Antibody Fv design against a Butyrivibrio DUF2087 protein

Target, a DUF2087 domain-containing protein from an unclassified Butyrivibrio (possibly one domain of it): MYSLHPEIFNTKILDIIQEESDESALQKKRDNQYRQKVLDAFFEYGRLKSIPTQKKKERIILEEIAKAFEMGRIYPEREVNLIIADFHDDFCTLRRDLIGERIMARDASGYWLIPPVQK

Starting antibody Fv: VH: QVQLQQSGAEVKKPGESLKISCKGSGYNFTYSYIGWVRQMPGKGLEWMGIIFVVESETRYSPSFQGQVTISADKSISTAYMQWSSLKASDTAMYYCARADRLGPGPSRLEGYLLLPIWGQGTMVTVSS VL: DIQMTQSPSTLSASVGDRVTITCRASQSIGNYLAWYQQKPGKAPKLLIYQATRLGSGVPSRFSGSESGTEFTLTISSLQPDDFATYYCQQYYPLPLTFGQGTKLEIK

Computed backbone of the complex, before any changes:
């Protein structure tokens, strides 16, 4: 009966996983630092100063606004407007952009968060 | 530019009614929060209450519940505070402030209400 | 209701001094703490929010810190424009409550 030596096999797999985890963690730090720099530049005391013109920056802003919504809840448009108005007076633009970026969806019943696709 | 312009100083007698105003400009007043703060002569700041204008929804500090009425007329971008019967102890400076909500979740009048923008104040003097 | 207790009530200092004003909450309020500056005859001005973040246009000599329910406002090098009364305020939950104030006077 042949079987792998679990200790040797597991050690090599753990070394590979550790190396990938270290590089993945460093990349996540860089992404978080960029995200935080964008948030610092465009928010003032939690309120949006201006809507970014660059799509990548705007998506970060829209994702931050989206945190004010609960997953699995359907919102009437009036309530969506009230929530977004806490962030910026031009809530109509931000509402439309949340739909256009596929962060939220809508139909006749209202608006809801689209679940993130994580793989 | 966001501005809050309050009505002028008032000199009243005990028992008289009064309504003071706070007019907002340079922003979407309808979707805003207006808070009211009292400062008695030589004293500190006291939060009186707040209104979410579009819903006409109010919350009062327990110390002021039933003492004053907070309201707004969104068609003219104006918030109000009114007394039905003034007392000498109502002598104070009254500020309105645009409150900005800075907090988690969708709840609107449970807190997270920062006061970054203030009116100039309305001095109310109540004496015999 | 949450009580905010400031100390000292009055602080005398000279231009260039480092000053610290303390505010203690009667229970945990997280970082939902603001600092305001008020000059005689004028409305308060927001200095600090979320305990440590500077408000718009506030000079970097102002800073805030927190430890548990104790919060501090520090002015690293006092300027003539800084002589005023300072208030802390908790902003969650309702009712909003202010500290009693600290008057910063020229020595």
């Amino acid at each position: 009966m042949y079987s792998l030596h679990p200790e040797i096999f597991n050690t090599k797999i753990l070394d590979i996983i550790q190396e990938e985890s270290d590089e993945s963690a460093l990349q996540k730090k860089r992404d978080n630092q960029y995200r935080q720099k964008v948030l610092d530049a465009f928010f003032e005391y939690g309120r949006l100063k201006s809507i970014p013109t660059q799509k990548k920056k705007e998506r970060i802003i829209l994702e931050e606004i989206a945190k004010a919504f609960e997953m699995g809840r359907i919102y009437p448009e009036r309530e969506v407007n009230l929530i977004i108005a806490d962030f910026h007076d031009d809530f109509c633009t931000l509402r439309r952009d949340l739909i256009g970026e596929r962060i939220m969806a809508r139909d006749a019943s209202g608006y809801w968060l689209i679940p993130p696709v994580q793989k | 530019q966001v501005q809050l312009q309050q009505s002028g100083a008032e000199v009243k007698k005990p028992g008289e009614s009064l309504k003071i105003s706070c007019k907002g400009s340079g922003y979407n007043f309808t979707y805003s929060y207006i808070g009211w703060v009292r400062q008695m002569p030589g004293k500190g700041l006291e939060w009186m209450g707040i209104i979410f204008v579009v819903e006409s929804e109010t919350r009062y500090s327990p110390s002021f519940q039933g003492q004053v009425t907070i309201s707004a007329d969104k068609s003219i971008s104006t918030a109000y505070m009114q007394w039905s019967s003034l007392k000498a102890s109502d002598t104070a400076m009254y500020y309105c402030a645009r409150a900005d909500r800075l907090g988690p979740g969708p709840s609107r009048l449970e807190g997270y209400l920062l006061l970054p923008i203030w009116g100039q104040g309305t001095m109310v003097t109540v004496s015999s | 209701d949450i009580q905010m207790t400031q100390s000292p009530s009055t602080l005398s200092a000279s231009v260039g001094d480092r000053v610290t004003i303390t505010c203690r909450a009667s229970q945990s309020i997280g970082n939902y703490l603001a600092w305001y500056q008020q000059k005689p005859g004028k409305a308060p001005k927001l200095l600090i929010y979320q305990a440590t973040r500077l408000g718009s246009g506030v000079p970097s000599r102002f800073s805030g810190s927190e430890s548990g329910t104790e919060f501090t406002l520090t002015i690293s090098s006092l300027q003539p424009d800084d002589f005023a009364t300072y208030y802390c305020q908790q902003y969650y939950p309702l009712p909003l409550t202010f500290g009693q104030g600290t008057k910063l006077e020229i020595k």

The site comprised helical target residues, including Arg78, Glu79, Leu82 and Asp86, and loop residues, including Phe43 to Arg47 and Asp89. The heavy CDRs covered the helical part, while CDR-H3 and the light chain met around target Tyr45. Numbering runs sequentially along each chain, and residues not marked heavy or light are the target's. All structures and outcomes were computed rather than measured. Each step mutated the template, meaning the best design so far.

Step 1. Modelling suggested that heavy Y33W severely hindered recognition of the target. This CDR-H1 tyrosine had hydrogen-bonded to Asp86, and with tryptophan no reliable binding pose emerged. The bulkier ring probably could not place a donor where the hydroxyl had been.

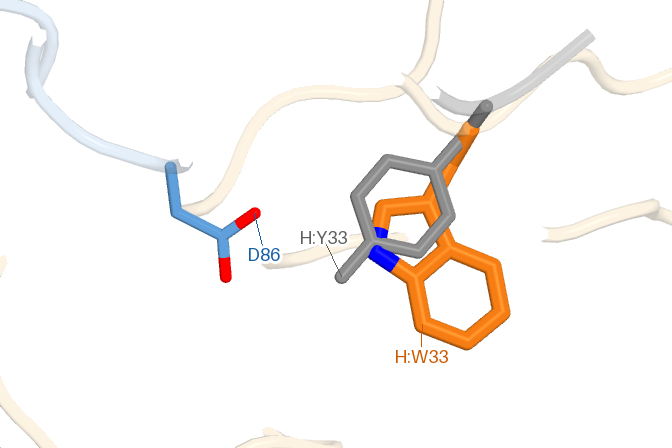
Heavy Y33W beside target Asp86, with the old side chain gray, the new one orange and target residues blue. Here and below, any dashes link polar atoms that lie close in one sampled model; only those that persist from model to model count as bonds in the text.

Step 2. The heavy F52L variant was predicted to bind about as well as the template. Both side chains rested against Leu82 from CDR-H2, so this hydrophobic contact apparently did not need a ring. The template kept phenylalanine.

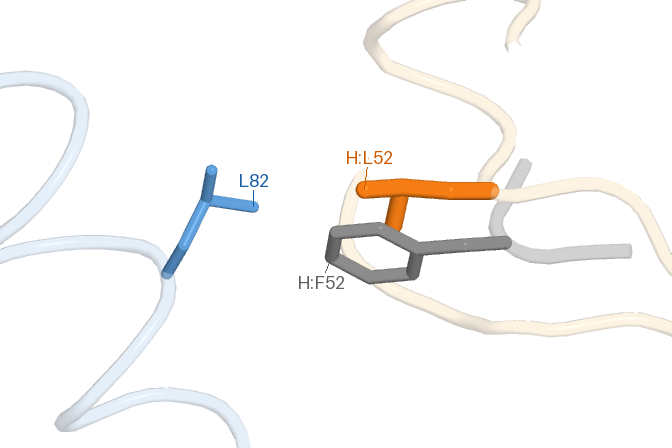
Heavy F52L beside target Leu82.

Step 3. Put simply, heavy G105L was expected to leave the antibody sticking much as before. The CDR-H3 glycine had only grazed Ala68, whereas leucine lay against Ile83. The added hydrophobic contact brought no clear benefit, and the mutation was dropped.

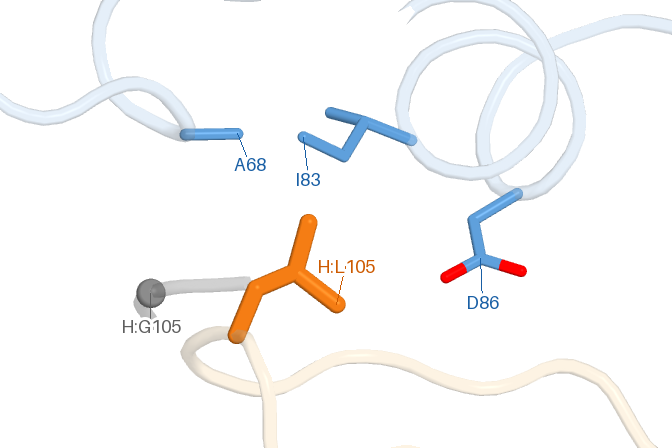
Heavy G105L with target Ala68, Ile83 and Asp86.

Step 4. With heavy P104R in place, the modelled antibody engaged the target better than the template did. The CDR-H3 proline had made no consistent contact, while arginine reached Ala68, although light Ser56 stopped packing against Glu44. Longer reach or a freer backbone may have helped. This design became the template.

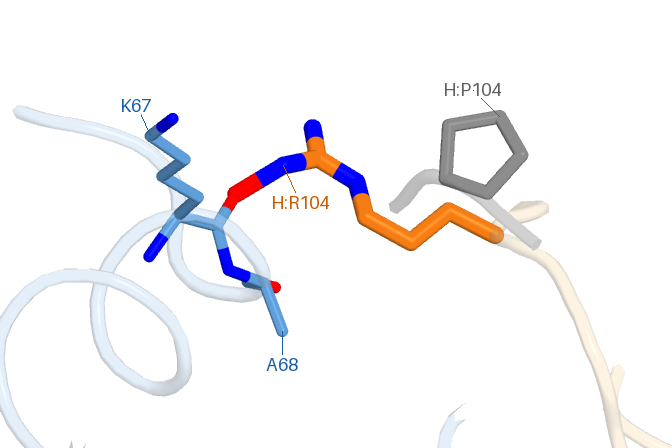
Heavy P104R with target Lys67 and Ala68.

Step 5. Heavy R101F greatly destabilized the predicted complex. The CDR-H3 arginine had lain against Asp86 and formed a salt bridge with it, and the phenylalanine variant found no dependable pose. A nonpolar ring likely left that carboxylate short of a partner.

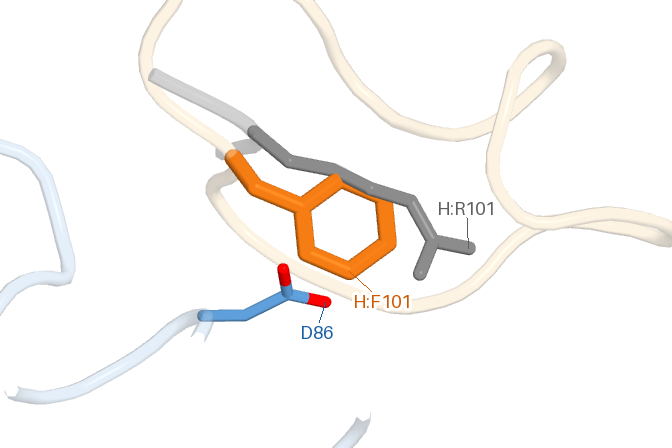
Heavy R101F beside target Asp86.

Step 6. The model indicated that heavy R104W with light S56Y hindered recognition. Tryptophan kept the Ala68 contact and added Phe87. In CDR-L2, tyrosine packed against Glu44 and Tyr45 and retained the backbone hydrogen bond to Tyr45, but lost serine's hydrogen bond to Glu44. Heavy Glu55 also gained contact with Leu82. The extra packing may not have repaid the lost polar interaction, though neither mutation was tested alone. Both were discarded.

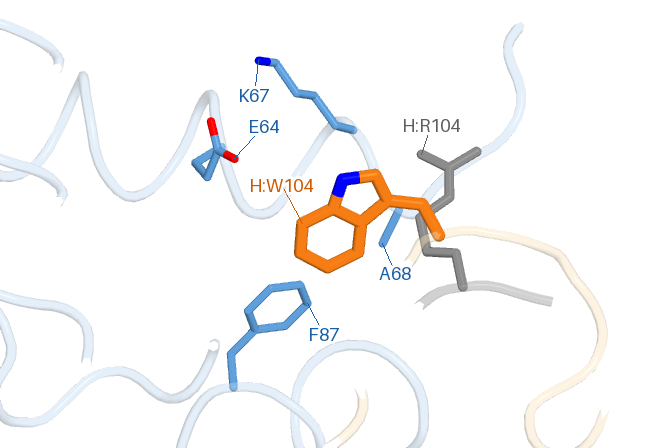
Heavy R104W with target Glu64, Lys67, Ala68 and Phe87.

Step 7. The heavy Y27K variant was computed to be less able to bind. The CDR-H1 tyrosine had scarcely met Asp89, and lysine packed against it without forming a salt bridge. Light Ser56 regained its packing on Glu44, but heavy Arg101 lost its packing on Asp86. Removing the ring may have unsettled the neighbouring loops.

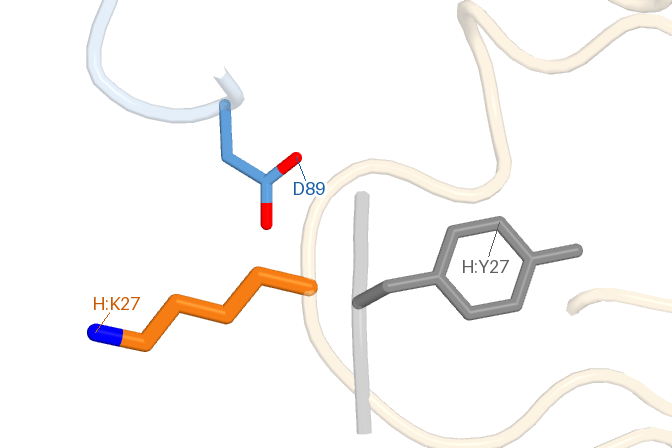
Heavy Y27K beside target Asp89.

Step 8. Heavy Y31V made the antibody stick less tightly in the model. The CDR-H1 tyrosine had spanned Leu82, Ala85 and Phe91, whereas valine reached only Ala85. Heavy Val54 picked up contact with Leu82, but this hydrophobic patch seemed to need the larger side chain.

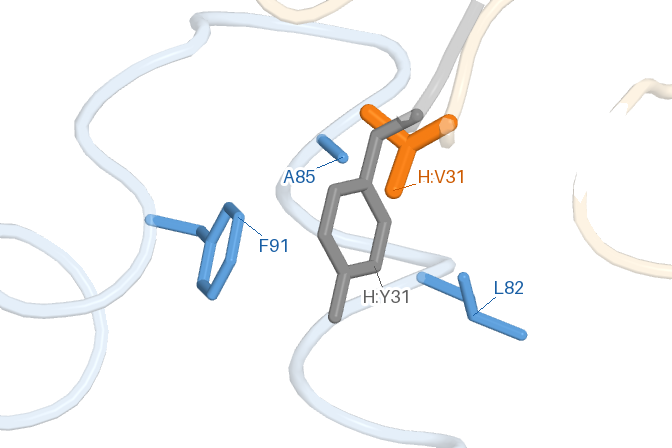
Heavy Y31V with target Leu82, Ala85 and Phe91.

Step 9. With heavy Y33V and light S56A, predicted engagement was worse than the template's. Valine lost the hydrogen bond to Asp86 and made no lasting contact. Alanine packed on Tyr45 and kept the backbone bond to it, but could not hydrogen-bond to Glu44. The heavy Phe52 contact with Leu82 and the heavy Glu55 salt bridge to Arg78 also disappeared. Either missing hydroxyl could have contributed.

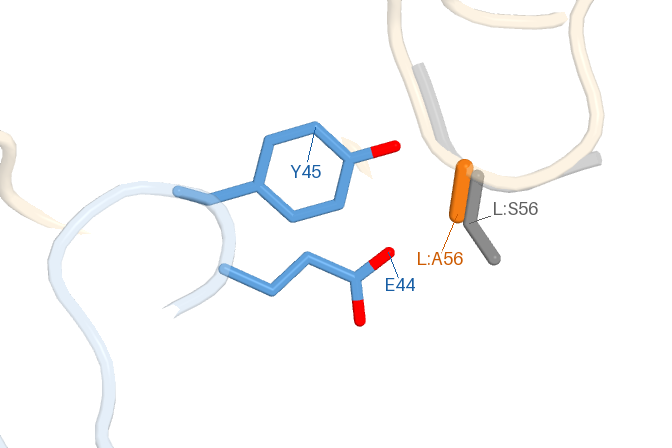
Light S56A with target Glu44 and Tyr45.

Step 10. Heavy N28D with heavy Y33I destabilized the modelled complex. In CDR-H1, aspartate preserved asparagine's packing and backbone hydrogen bond with Asp89, but set like charges together. Isoleucine only brushed Asp86. Light Ser56 regained packing on Glu44, while the same two CDR-H2 contacts vanished as in step 9, suggesting that heavy Tyr33 helped position that loop. The cost could not be assigned to one mutation.

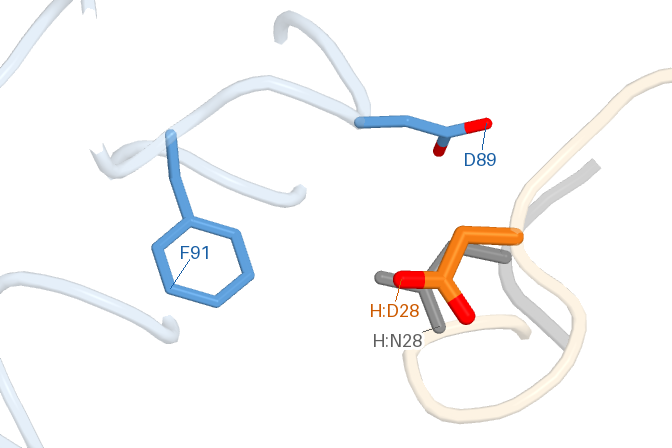
Heavy N28D with target Asp89 and Phe91.

Step 11. Modelling suggested that heavy Y33F sharply impaired recognition. Removing just the hydroxyl that bonded to Asp86 left no credible pose. Every replacement tried here had lacked that hydroxyl and fared worse, pointing to the hydrogen bond as an anchor. The contacts did not explain why the aromatic replacements suffered more than the aliphatic ones.

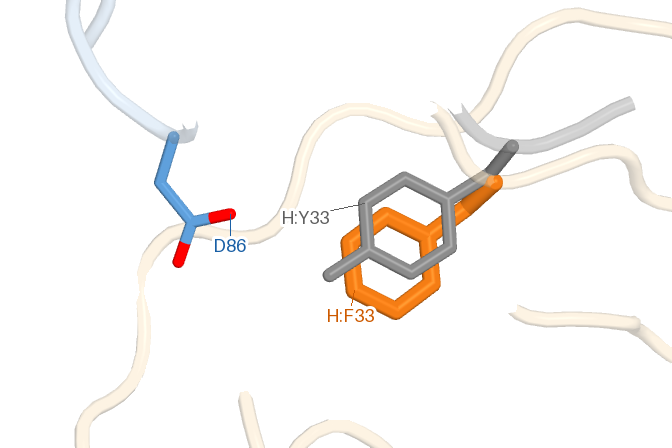
Heavy Y33F beside target Asp86.

Step 12. The heavy D100N variant was predicted to be far better able to bind. The CDR-H3 aspartate had packed against Arg47 without a salt bridge. Asparagine kept that contact and added a hydrogen bond to the Tyr45 backbone, and light Ser56 again packed on Glu44. An amide can donate a hydrogen bond where a carboxylate cannot, which plausibly explained the gain. This became the template.

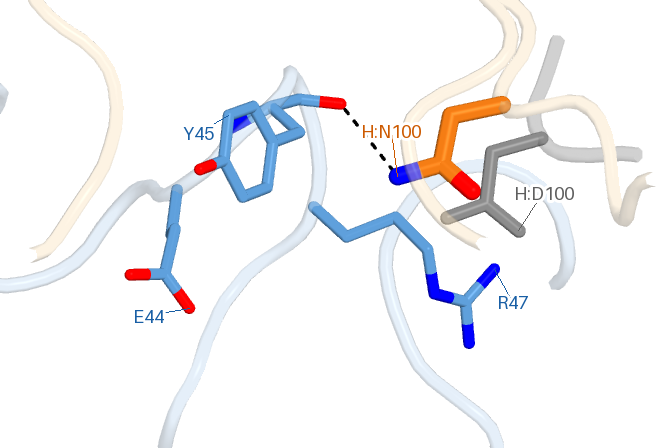
Heavy D100N with target Glu44, Tyr45 and Arg47.

Step 13. Heavy F52H with heavy Y112N was expected to make the antibody stick more tightly. Heavy Phe52 by then only skimmed Leu82, as did histidine, and neither residue at position 112 in CDR-H3 held a steady target contact. The contacts therefore did not explain the gain, and both mutations were carried forward together.

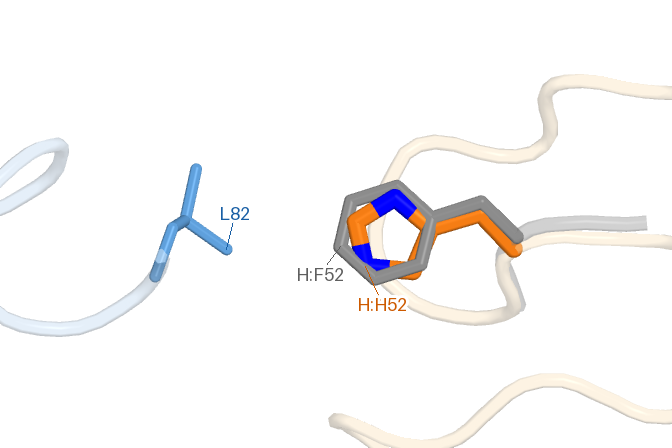
Heavy F52H beside target Leu82.

Step 14. With the reversions heavy N100D and heavy R104P, computed engagement was far worse than the template's. Aspartate still touched Arg47 but lost the bond to the Tyr45 backbone. Heavy Arg104 had by then been hydrogen-bonding to the Gly46 backbone and packing on Ala68 and Phe87, whereas proline only packed on Lys67 and Ala68. The result agreed with steps 4 and 12, and the template was retained.

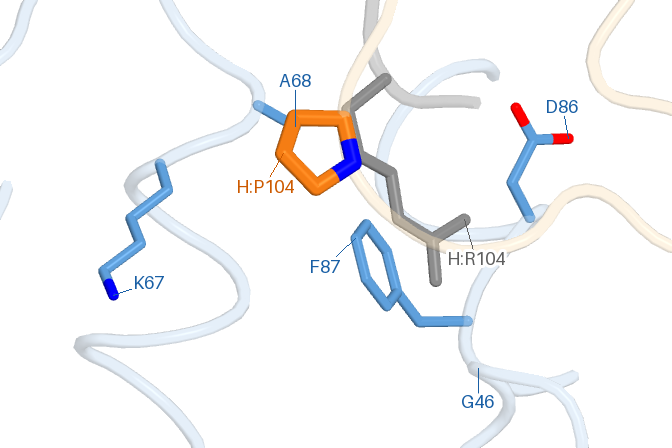
Heavy R104P with target Gly46, Lys67, Ala68, Asp86 and Phe87.

The best design came from step 13 and carried heavy F52H, D100N, P104R and Y112N. It had a confidently modelled interface and was predicted to bind far better than the starting antibody.

Final sequence: VH: QVQLQQSGAEVKKPGESLKISCKGSGYNFTYSYIGWVRQMPGKGLEWMGIIHVVESETRYSPSFQGQVTISADKSISTAYMQWSSLKASDTAMYYCARANRLGRGPSRLEGNLLLPIWGQGTMVTVSS VL: DIQMTQSPSTLSASVGDRVTITCRASQSIGNYLAWYQQKPGKAPKLLIYQATRLGSGVPSRFSGSESGTEFTLTISSLQPDDFATYYCQQYYPLPLTFGQGTKLEIK

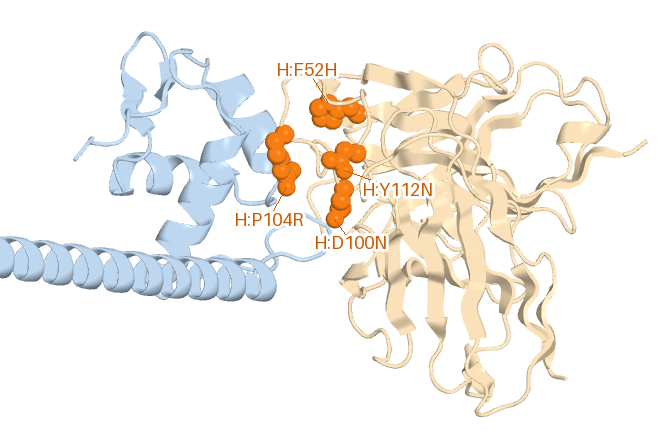
The whole final complex, with the target pale blue, the antibody pale orange and side chains that differ from the start as orange spheres.

Overall, the predictions favored polar partners for Asp86, namely the hydroxyl of heavy Tyr33 and the charge of heavy Arg101. They favored hydrogen-bond donors facing the backbone of Tyr45 and Gly46, supplied by heavy Asn100 and Arg104, and a large ring at heavy 31 over Leu82, Ala85 and Phe91. Serine remained the preferred partner for Glu44 at light 56, though it was changed only in paired mutations. Salt bridges from heavy Glu55 to Arg78 and from heavy Arg108 to Glu79 and Asp86, and packing around Tyr45, completed the interface but were not directly tested. Heavy 52 and 105 tolerated substitution. The predictions weighed against replacing heavy Tyr33 or Arg101 with hydrophobic residues, shrinking heavy Tyr31, putting lysine at heavy 27, or restoring aspartate at heavy 100 and proline at heavy 104.